Reshaping a nanobody against an EthD family reductase

The starting design was a nanobody of 121 residues, modelled against an EthD family reductase from Bacillaceae. Every structure and every change in binding described here was computed, not measured. Residues are numbered sequentially along each chain, not by an antibody scheme.

Target: MNMATITFCYKTDVPFNEEYYRDKHLAWCNEVLKPLGMQRYEVKKFYQALDGSKPPYQVTTTLYFESSEALQAVLASEASQEGLKDVVNFYEGFPDMFVGEVVYQ

Starting nanobody: QVQLQESGGGLVQPGGSLRLSCAASGRFLRILLSSWFRQAPGKEREFVAVANLESGSAFYADSVQGRFTVSRDDAKNTVYLQMNSLKPEDTAVYYCAILVRTDDKELPFYWGQGTQVTVSS

Backbone model:
Amino acid sequence: MNMATITFCYKTDVPFNEEYYRDKHLAWCNEVLKPLGMQRYEVKKFYQALDGSKPPYQVTTTLYFESSEALQAVLASEASQEGLKDVVNFYEGFPDMFVGEVVYQ
Amino acid sequence: QVQLQESGGGLVQPGGSLRLSCAASGRFLRILLSSWFRQAPGKEREFVAVANLESGSAFYADSVQGRFTVSRDDAKNTVYLQMNSLKPEDTAVYYCAILVRTDDKELPFYWGQGTQVTVSS
Repeated sequence: MNMATITFCYKTDVPFNEEYYRDKHLAWCNEVLKPLGMQRYEVKKFYQALDGSKPPYQVTTTLYFESSEALQAVLASEASQEGLKDVVNFYEGFPDMFVGEVVYQ
Repeated sequence: QVQLQESGGGLVQPGGSLRLSCAASGRFLRILLSSWFRQAPGKEREFVAVANLESGSAFYADSVQGRFTVSRDDAKNTVYLQMNSLKPEDTAVYYCAILVRTDDKELPFYWGQGTQVTVSS
């Protein structure tokens, strides 16, 4: 059984409030989603593509769930809706989102 | 303010098909995400499908994968759930939910009132 994931991708050159994201959004996310089956999350910041150009995303966050069933339960929850609504407080766009699974480690 | 009109439910025999519609009207800039949930009597509401309307991709619950398909008509601001190969276990009230961007920088969710689907002989 592979872990299920969802990755939120925030585009470069769109205003992004990192302090709010770190101190409010992610703190809330960790508090409410772990009891619902989120195992961990990982946030990456991107500074440059290897050719020195801007990467397409400045930040990505991947949430890891113990199973597809846990991810689907979160997607049905009010917590996920509140999380999406909170985007207006840190990002002036709407993230790209990708559902996936961990197939190799 | 946004209103959702759900339609397309009803009684169908096992193996049959239905297409649910969720039409959005009112004041909003665009639909960013639409989703479908269902709730059978005595059970928790469960996730059915979600469509990212900017990317065009959709993700389905395991129980409906391969049988249900989301589609849309952008000109009508309408999202559809095509339900094929229906089983008695699909009997439920189906809810459409839509996340929109408004002109005041909010991302509100709106919910339909639900549409009964009954799969029975």

The nanobody sat with its framework against a helical stretch of the target: its Phe37, Arg45, Phe47 and Trp111 met the target's Gln72, Leu75, Ala76 and Gln81. From CDR1 and CDR3, Leu32, Leu99 and Leu107 gathered around the target's loop residue Phe94. Each replacement below was made in the nanobody, and each candidate was built on the running best and compared with it.

Candidate 1 carried F59Y and T102L. In CDR2, Phe59 had rested on the target's Gln72, Leu75 and Val99, while Thr102 in CDR3 had no lasting contact. The pair was predicted to boost binding and became the running best. Tyr59 kept the packing and added a hydrogen bond to Gln72, and Leu102 stayed clear of the target. The new hydroxyl was the likelier cause, though the replacements were not separated.

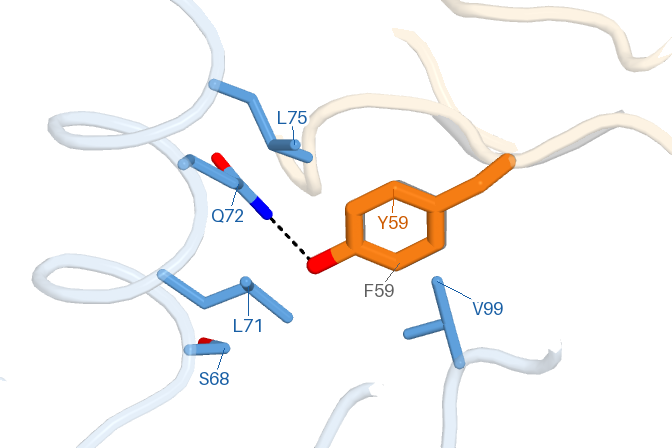
F59Y is shown with the old side chain in gray, the new one in orange and target residues, including Gln72, Leu75 and Val99, in blue. The close-ups each come from a single predicted structure, whose polar contacts are dashed; only those that persist from model to model count as bonds in the text.

Candidate 2 put R101P and K105P into CDR3. Arg101 had hydrogen-bonded to the backbone of the target's Gly93, and Lys105 had grazed its Val88. Predicted binding diminished sharply, and no reliable placement emerged. Proline restricts the backbone, so two of them may have distorted the loop.

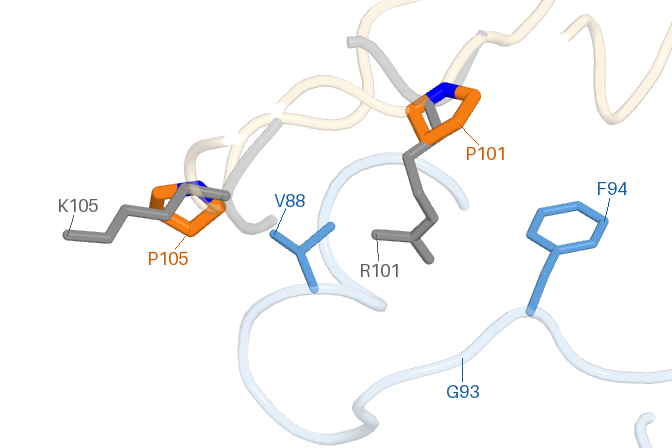
R101P and K105P appear beside the target's Val88, Gly93 and Phe94.

Candidate 3 tried R101G and K105N at the same positions facing the target's Gly93 and Val88. This was predicted to diminish binding greatly. Gly101 made no lasting contact and Asn105 only brushed Val88, while small gains elsewhere did not compensate. Losing arginine's hydrogen bond, or loosening the loop with glycine, may have been responsible.

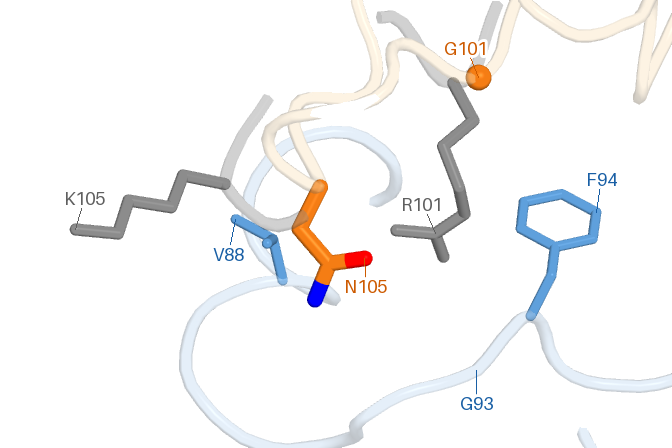
R101G and K105N are drawn with the target's Val88, Gly93 and Phe94.

Candidate 4 combined N52D and L107Y. Asn52 in CDR2 had skimmed the target from Phe94 to Met97, and Leu107 had lain against its Val87, Val88 and Phe94. Binding was predicted to diminish. Asp52 touched Met97 but brought a negative charge near the target's Asp96, a plausible repulsion. Tyr107 kept leucine's partners and bonded to the Gly93 backbone, while Arg101 lost its own bond there.

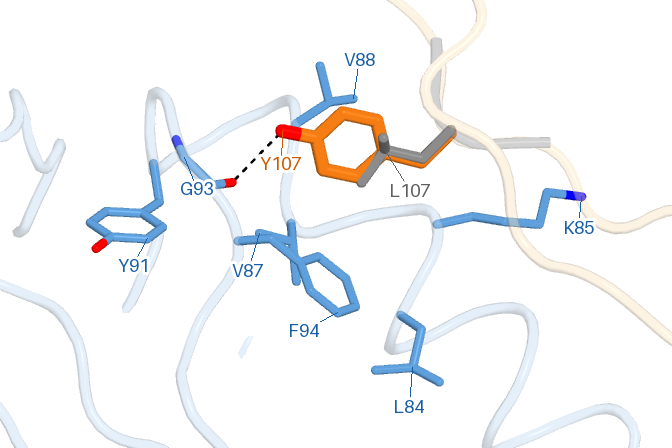
L107Y is shown among the target's Val87, Val88, Gly93 and Phe94.

Candidate 5 paired N52P with L99V. Asn52 had lightly touched the target around Asp96, and Leu99 in CDR3 had leaned on its Phe94. The pair was predicted to diminish binding severely, leaving the placement uncertain. Proline may have bent CDR2, or the shorter valine may have fallen short of Phe94.

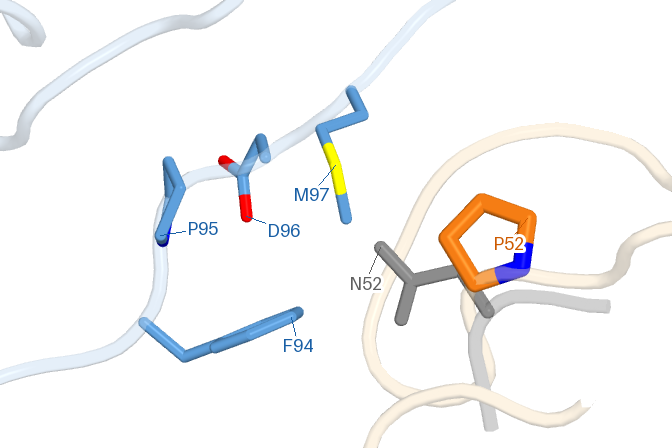
N52P appears next to the target's Phe94, Pro95, Asp96 and Met97.

Candidate 6 introduced S57M, Y59N and L107Y. Ser57 in CDR2 had no regular partner, Tyr59 had met the target's Gln72, Leu75 and Val99, and Leu107 its Val87, Val88 and Phe94. Modelled binding diminished steeply. With three replacements and no trustworthy pose, the cause could not be assigned.

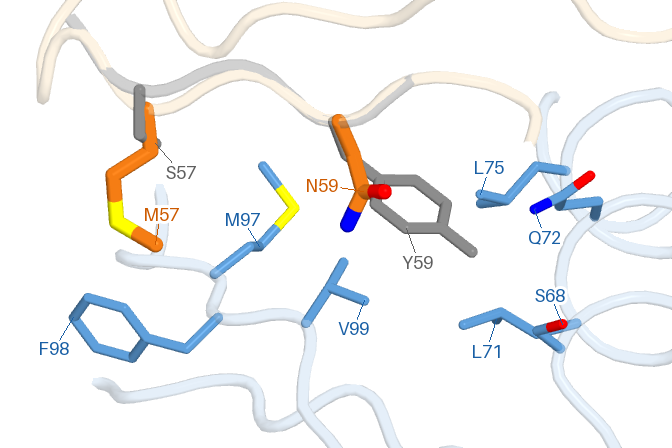
Y59N and S57M, laid onto the earlier pose, are shown with the target's Gln72, Leu75, Met97 and Val99.

Candidate 7 made one replacement, F109W, where the CDR3 phenylalanine had lain along the target's Gln81, Leu84 and Lys85. It was predicted to boost binding and became the running best. Trp109 kept all three partners and added a hydrogen bond to the Gln81 backbone. Tryptophan offers a broader ring and an NH donor, which probably suited this partly greasy, partly polar helix surface.

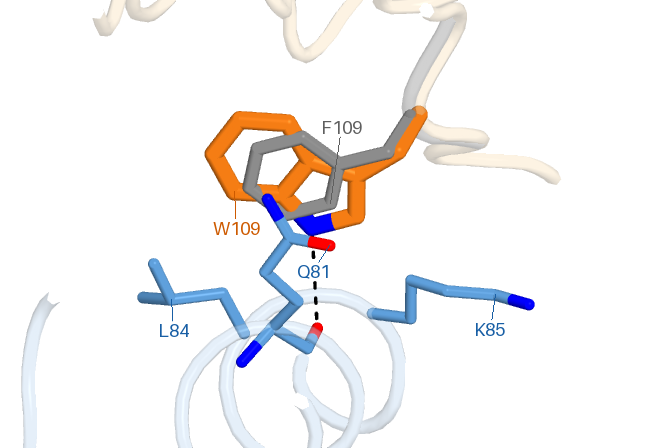
F109W is drawn against the target's Gln81, Leu84 and Lys85.

Candidate 8 brought together L32F, Y59F and L99Y. Both leucines had touched the target's Phe94, while Tyr59 had bonded to its Gln72 and packed against Leu71, Leu75 and Val99. The set was predicted to diminish binding heavily and gave no dependable pose. Two added rings may have crowded Phe94, although the tyrosine hydroxyl was removed too.

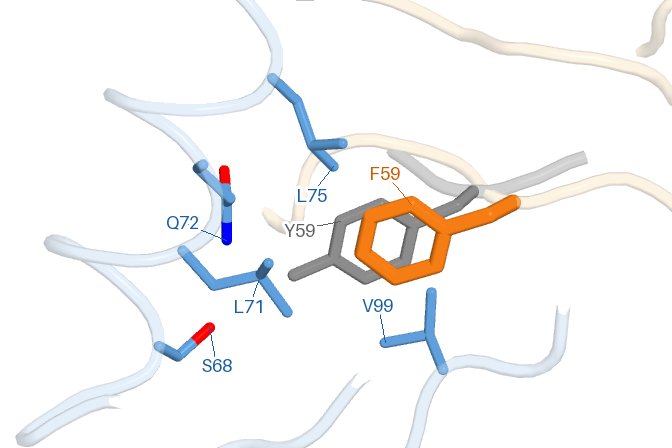
Y59F appears with the target's Leu71, Gln72, Leu75 and Val99.

Candidate 9 tested L33A alone, trimming a CDR1 leucine that had contacted the target's Phe94 and Met97. Predicted binding diminished by a wide margin. Ala33 reached only Phe94, and the nanobody's Leu107 lost that residue, although its Asn52 gained contacts. In this setting, leucine's bulk apparently helped hold the hydrophobic cluster together.

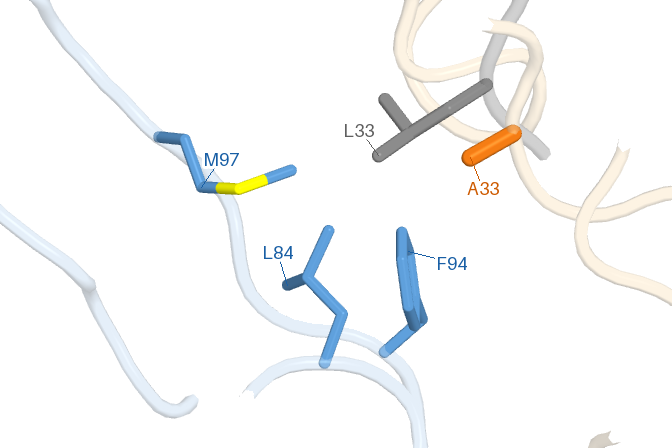
L33A is shown near the target's Leu84, Phe94 and Met97.

Candidate 10 joined Y59F with L107R. Tyr59 had hydrogen-bonded to the target's Gln72, and Leu107 had rested on its Val88 and Phe94. These were predicted to diminish binding. Phe59 lost the hydrogen bond and the touch on Leu71. Arg107 left Phe94 and bonded to the backbones of Tyr91 and Gly93, while Arg101 lost its Gly93 bond. The new bonds seemingly did not repay the losses.

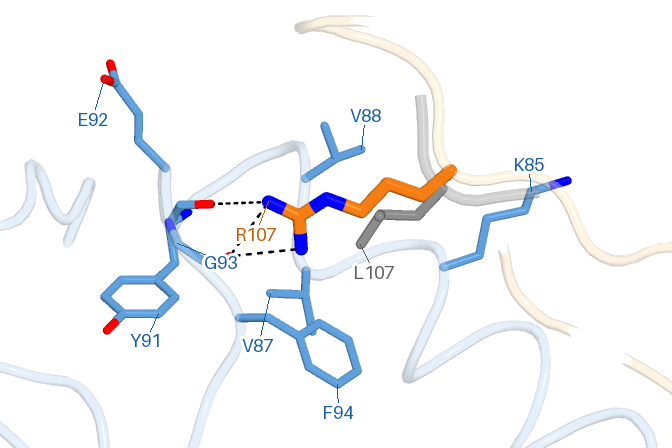
L107R is drawn with the target's Val88, Tyr91, Gly93 and Phe94.

Candidate 11 held L32F and R101Y, replacing a leucine on the target's Phe94 and the arginine bonded to its Gly93. Computed binding diminished drastically, and no convincing pose remained. Two rings may have been too bulky for this target loop, but neither was tested alone.

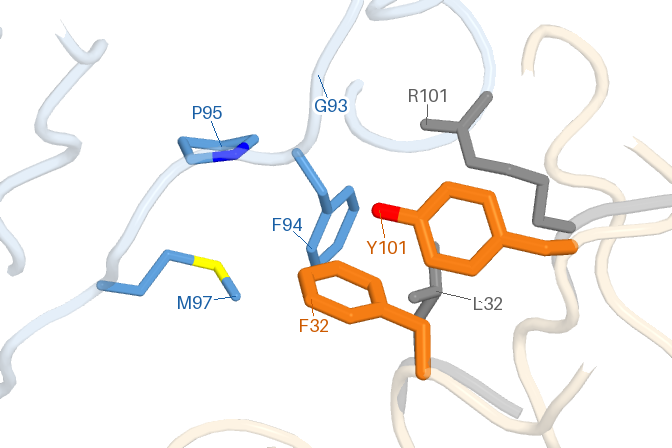
R101Y and L32F, laid onto the earlier pose, appear beside the target's Gly93, Phe94 and Met97.

Candidate 12 used L33F and Y59A. Leu33 had met the target's Phe94 and Met97, and Tyr59 had spanned its Leu71, Gln72, Leu75 and Val99. The pair was predicted to diminish binding greatly. Phe33 added Leu84, but Ala59 kept only Val99. The nanobody's Asn52 gained backbone bonds, while its Phe47, Arg101 and Leu107 each lost a contact, suggesting an unfavorable shift of the whole binder.

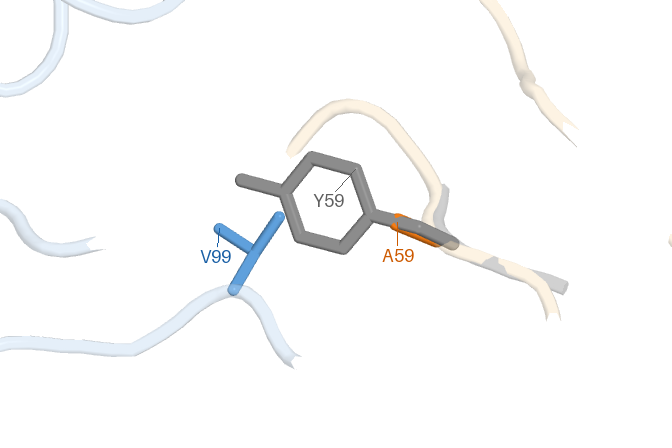
Y59A is shown with the target's Val99, the old binder laid onto the new pose.

Candidate 13 placed L33Y and Y59R at the same sites, where leucine had faced the target's Phe94 and Met97 and tyrosine its patch around Leu75. The prediction was for strongly diminished binding, with no settled pose. A hydroxyl and a charge may have been hard to accommodate on these largely nonpolar surfaces.

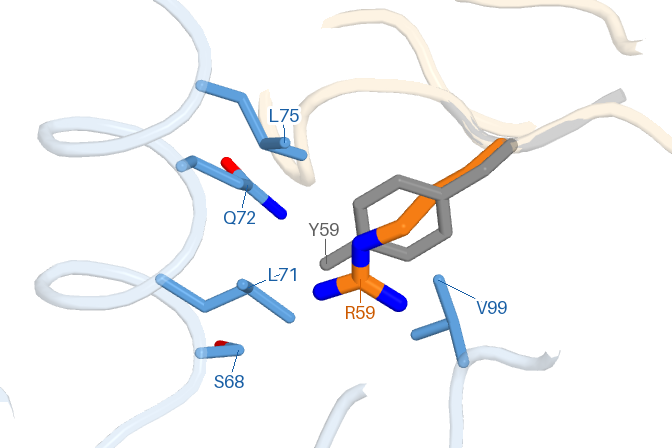
Y59R, laid onto the earlier pose, is drawn with the target's Leu71, Gln72, Leu75 and Val99.

Candidate 14 made Y59P alone, removing the ring that had bonded to the target's Gln72 and covered its Leu71, Leu75 and Val99. It was predicted to diminish binding sharply, and the placement became unreliable. Proline could supply neither tyrosine's reach nor its hydroxyl, which probably mattered in this arrangement.

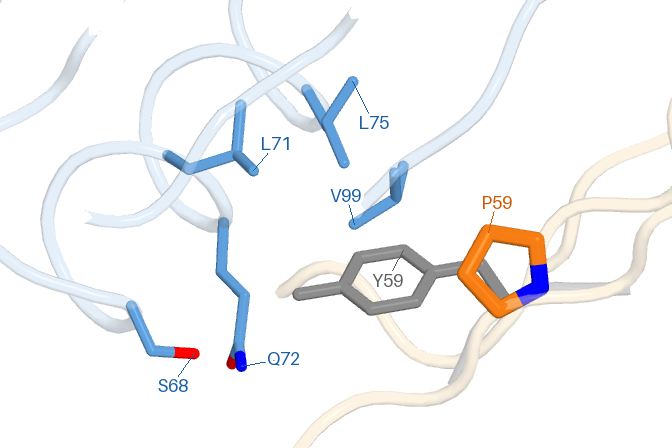
Y59P appears beside the target's Leu71, Gln72, Leu75 and Val99.

Candidate 15 combined Y59P with L107T, replacing both that tyrosine at the target's Gln72 and the leucine on its Val88 and Phe94. Together they were predicted to boost binding, giving a new running best. Pro59 settled on Met97 and Val99, and Thr107 kept only Val88. Elsewhere in the nanobody, Val50 reached the target's Met97, Asn52 bonded to the Phe94 backbone, and Leu33 traded Met97 for Leu84. Phe47 left Gln72, and Arg101 released Gly93. Only L107T distinguished this from candidate 14, so the smaller threonine perhaps allowed a repositioning in which proline fitted.

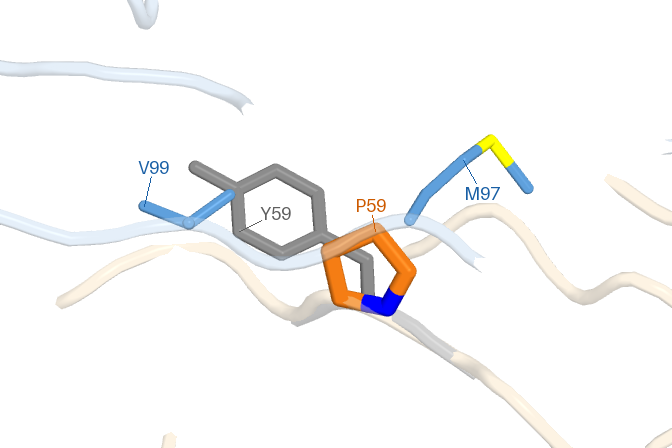
Y59P is shown with the target's Met97 and Val99, the old binder laid onto the new pose.

Candidate 16 introduced L33A, S34A and P108D. Leu33 had touched the target's Leu84 and Phe94, while Ser34 in CDR1 and Pro108 in CDR3 had no stable partners. The trio was predicted to boost binding and became the running best. Asp108 formed a salt bridge with the target's Lys85, Ala33 retained Phe94, and Ala34 made no lasting contact. The nanobody's Asn52 and Asp62 gained hydrogen bonds to Asp96 and Gln72 respectively, while its Leu32 left Phe94. The charge pair was a plausible contributor but was not isolated. L33A, costly earlier, was tolerated in this company.

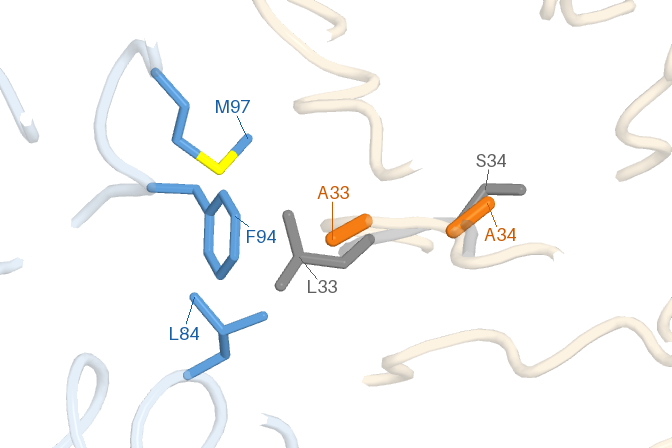
L33A and S34A are drawn near the target's Leu84, Phe94 and Met97.

Candidate 17 made E54D and S57N in CDR2. Glu54 had brushed the target's Gly93 and Phe94, and Ser57 had rested on its Asp96 and bonded to the Met97 backbone. Predicted binding was essentially unchanged, so the running best stayed. Asn57 preserved serine's contacts, Asp54 had no lasting partner, and the nanobody's Asp62 lost its hold on Gln72. Such similar side chains probably altered little that mattered.

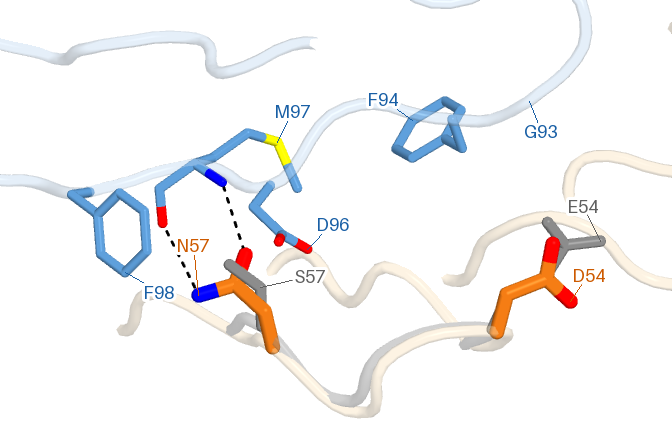
S57N and E54D appear with the target's Gly93, Phe94, Asp96 and Met97.

The overall best was candidate 16, confidently placed and predicted to bind far better than the start. It carried L33A, S34A, F59P, T102L, L107T, P108D and F109W.

Final nanobody: QVQLQESGGGLVQPGGSLRLSCAASGRFLRILAASWFRQAPGKEREFVAVANLESGSAPYADSVQGRFTVSRDDAKNTVYLQMNSLKPEDTAVYYCAILVRLDDKETDWYWGQGTQVTVSS

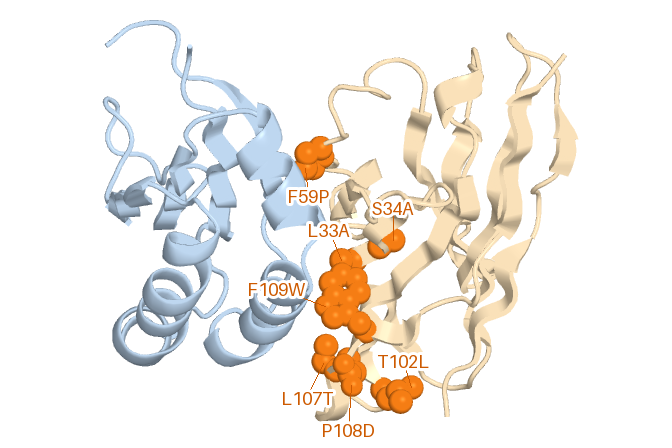
The whole final complex is shown with the target in pale blue, the binder in pale orange and side chains that differ from the start as orange spheres.

For this target, the predictions favored tryptophan at nanobody position 109 against the target's Gln81, Leu84 and Lys85, the one gain from a lone replacement. The best design set an acidic residue at 108 opposite Lys85 and kept framework Phe37, Arg45, Phe47 and Trp111 on the target's Leu75, Ala76 and Gln81. It met Phe94 with nonpolar Ala33 and Leu99, covered Met97 and Val99 with Val50 and Pro59, and offered Asp96 and the nearby backbone small, neutral hydrogen-bonding side chains at 52, 55 and 57.

The predictions disfavored candidates with an acid at 52 near the target's Asp96, added rings around its Phe94, or replacements of the nanobody's Arg101, though all came with other changes. Above all, they favored choosing positions together: tyrosine at 59 suited leucine at 107, proline at 59 was favored only alongside threonine there, and alanine at 33 only in the later setting.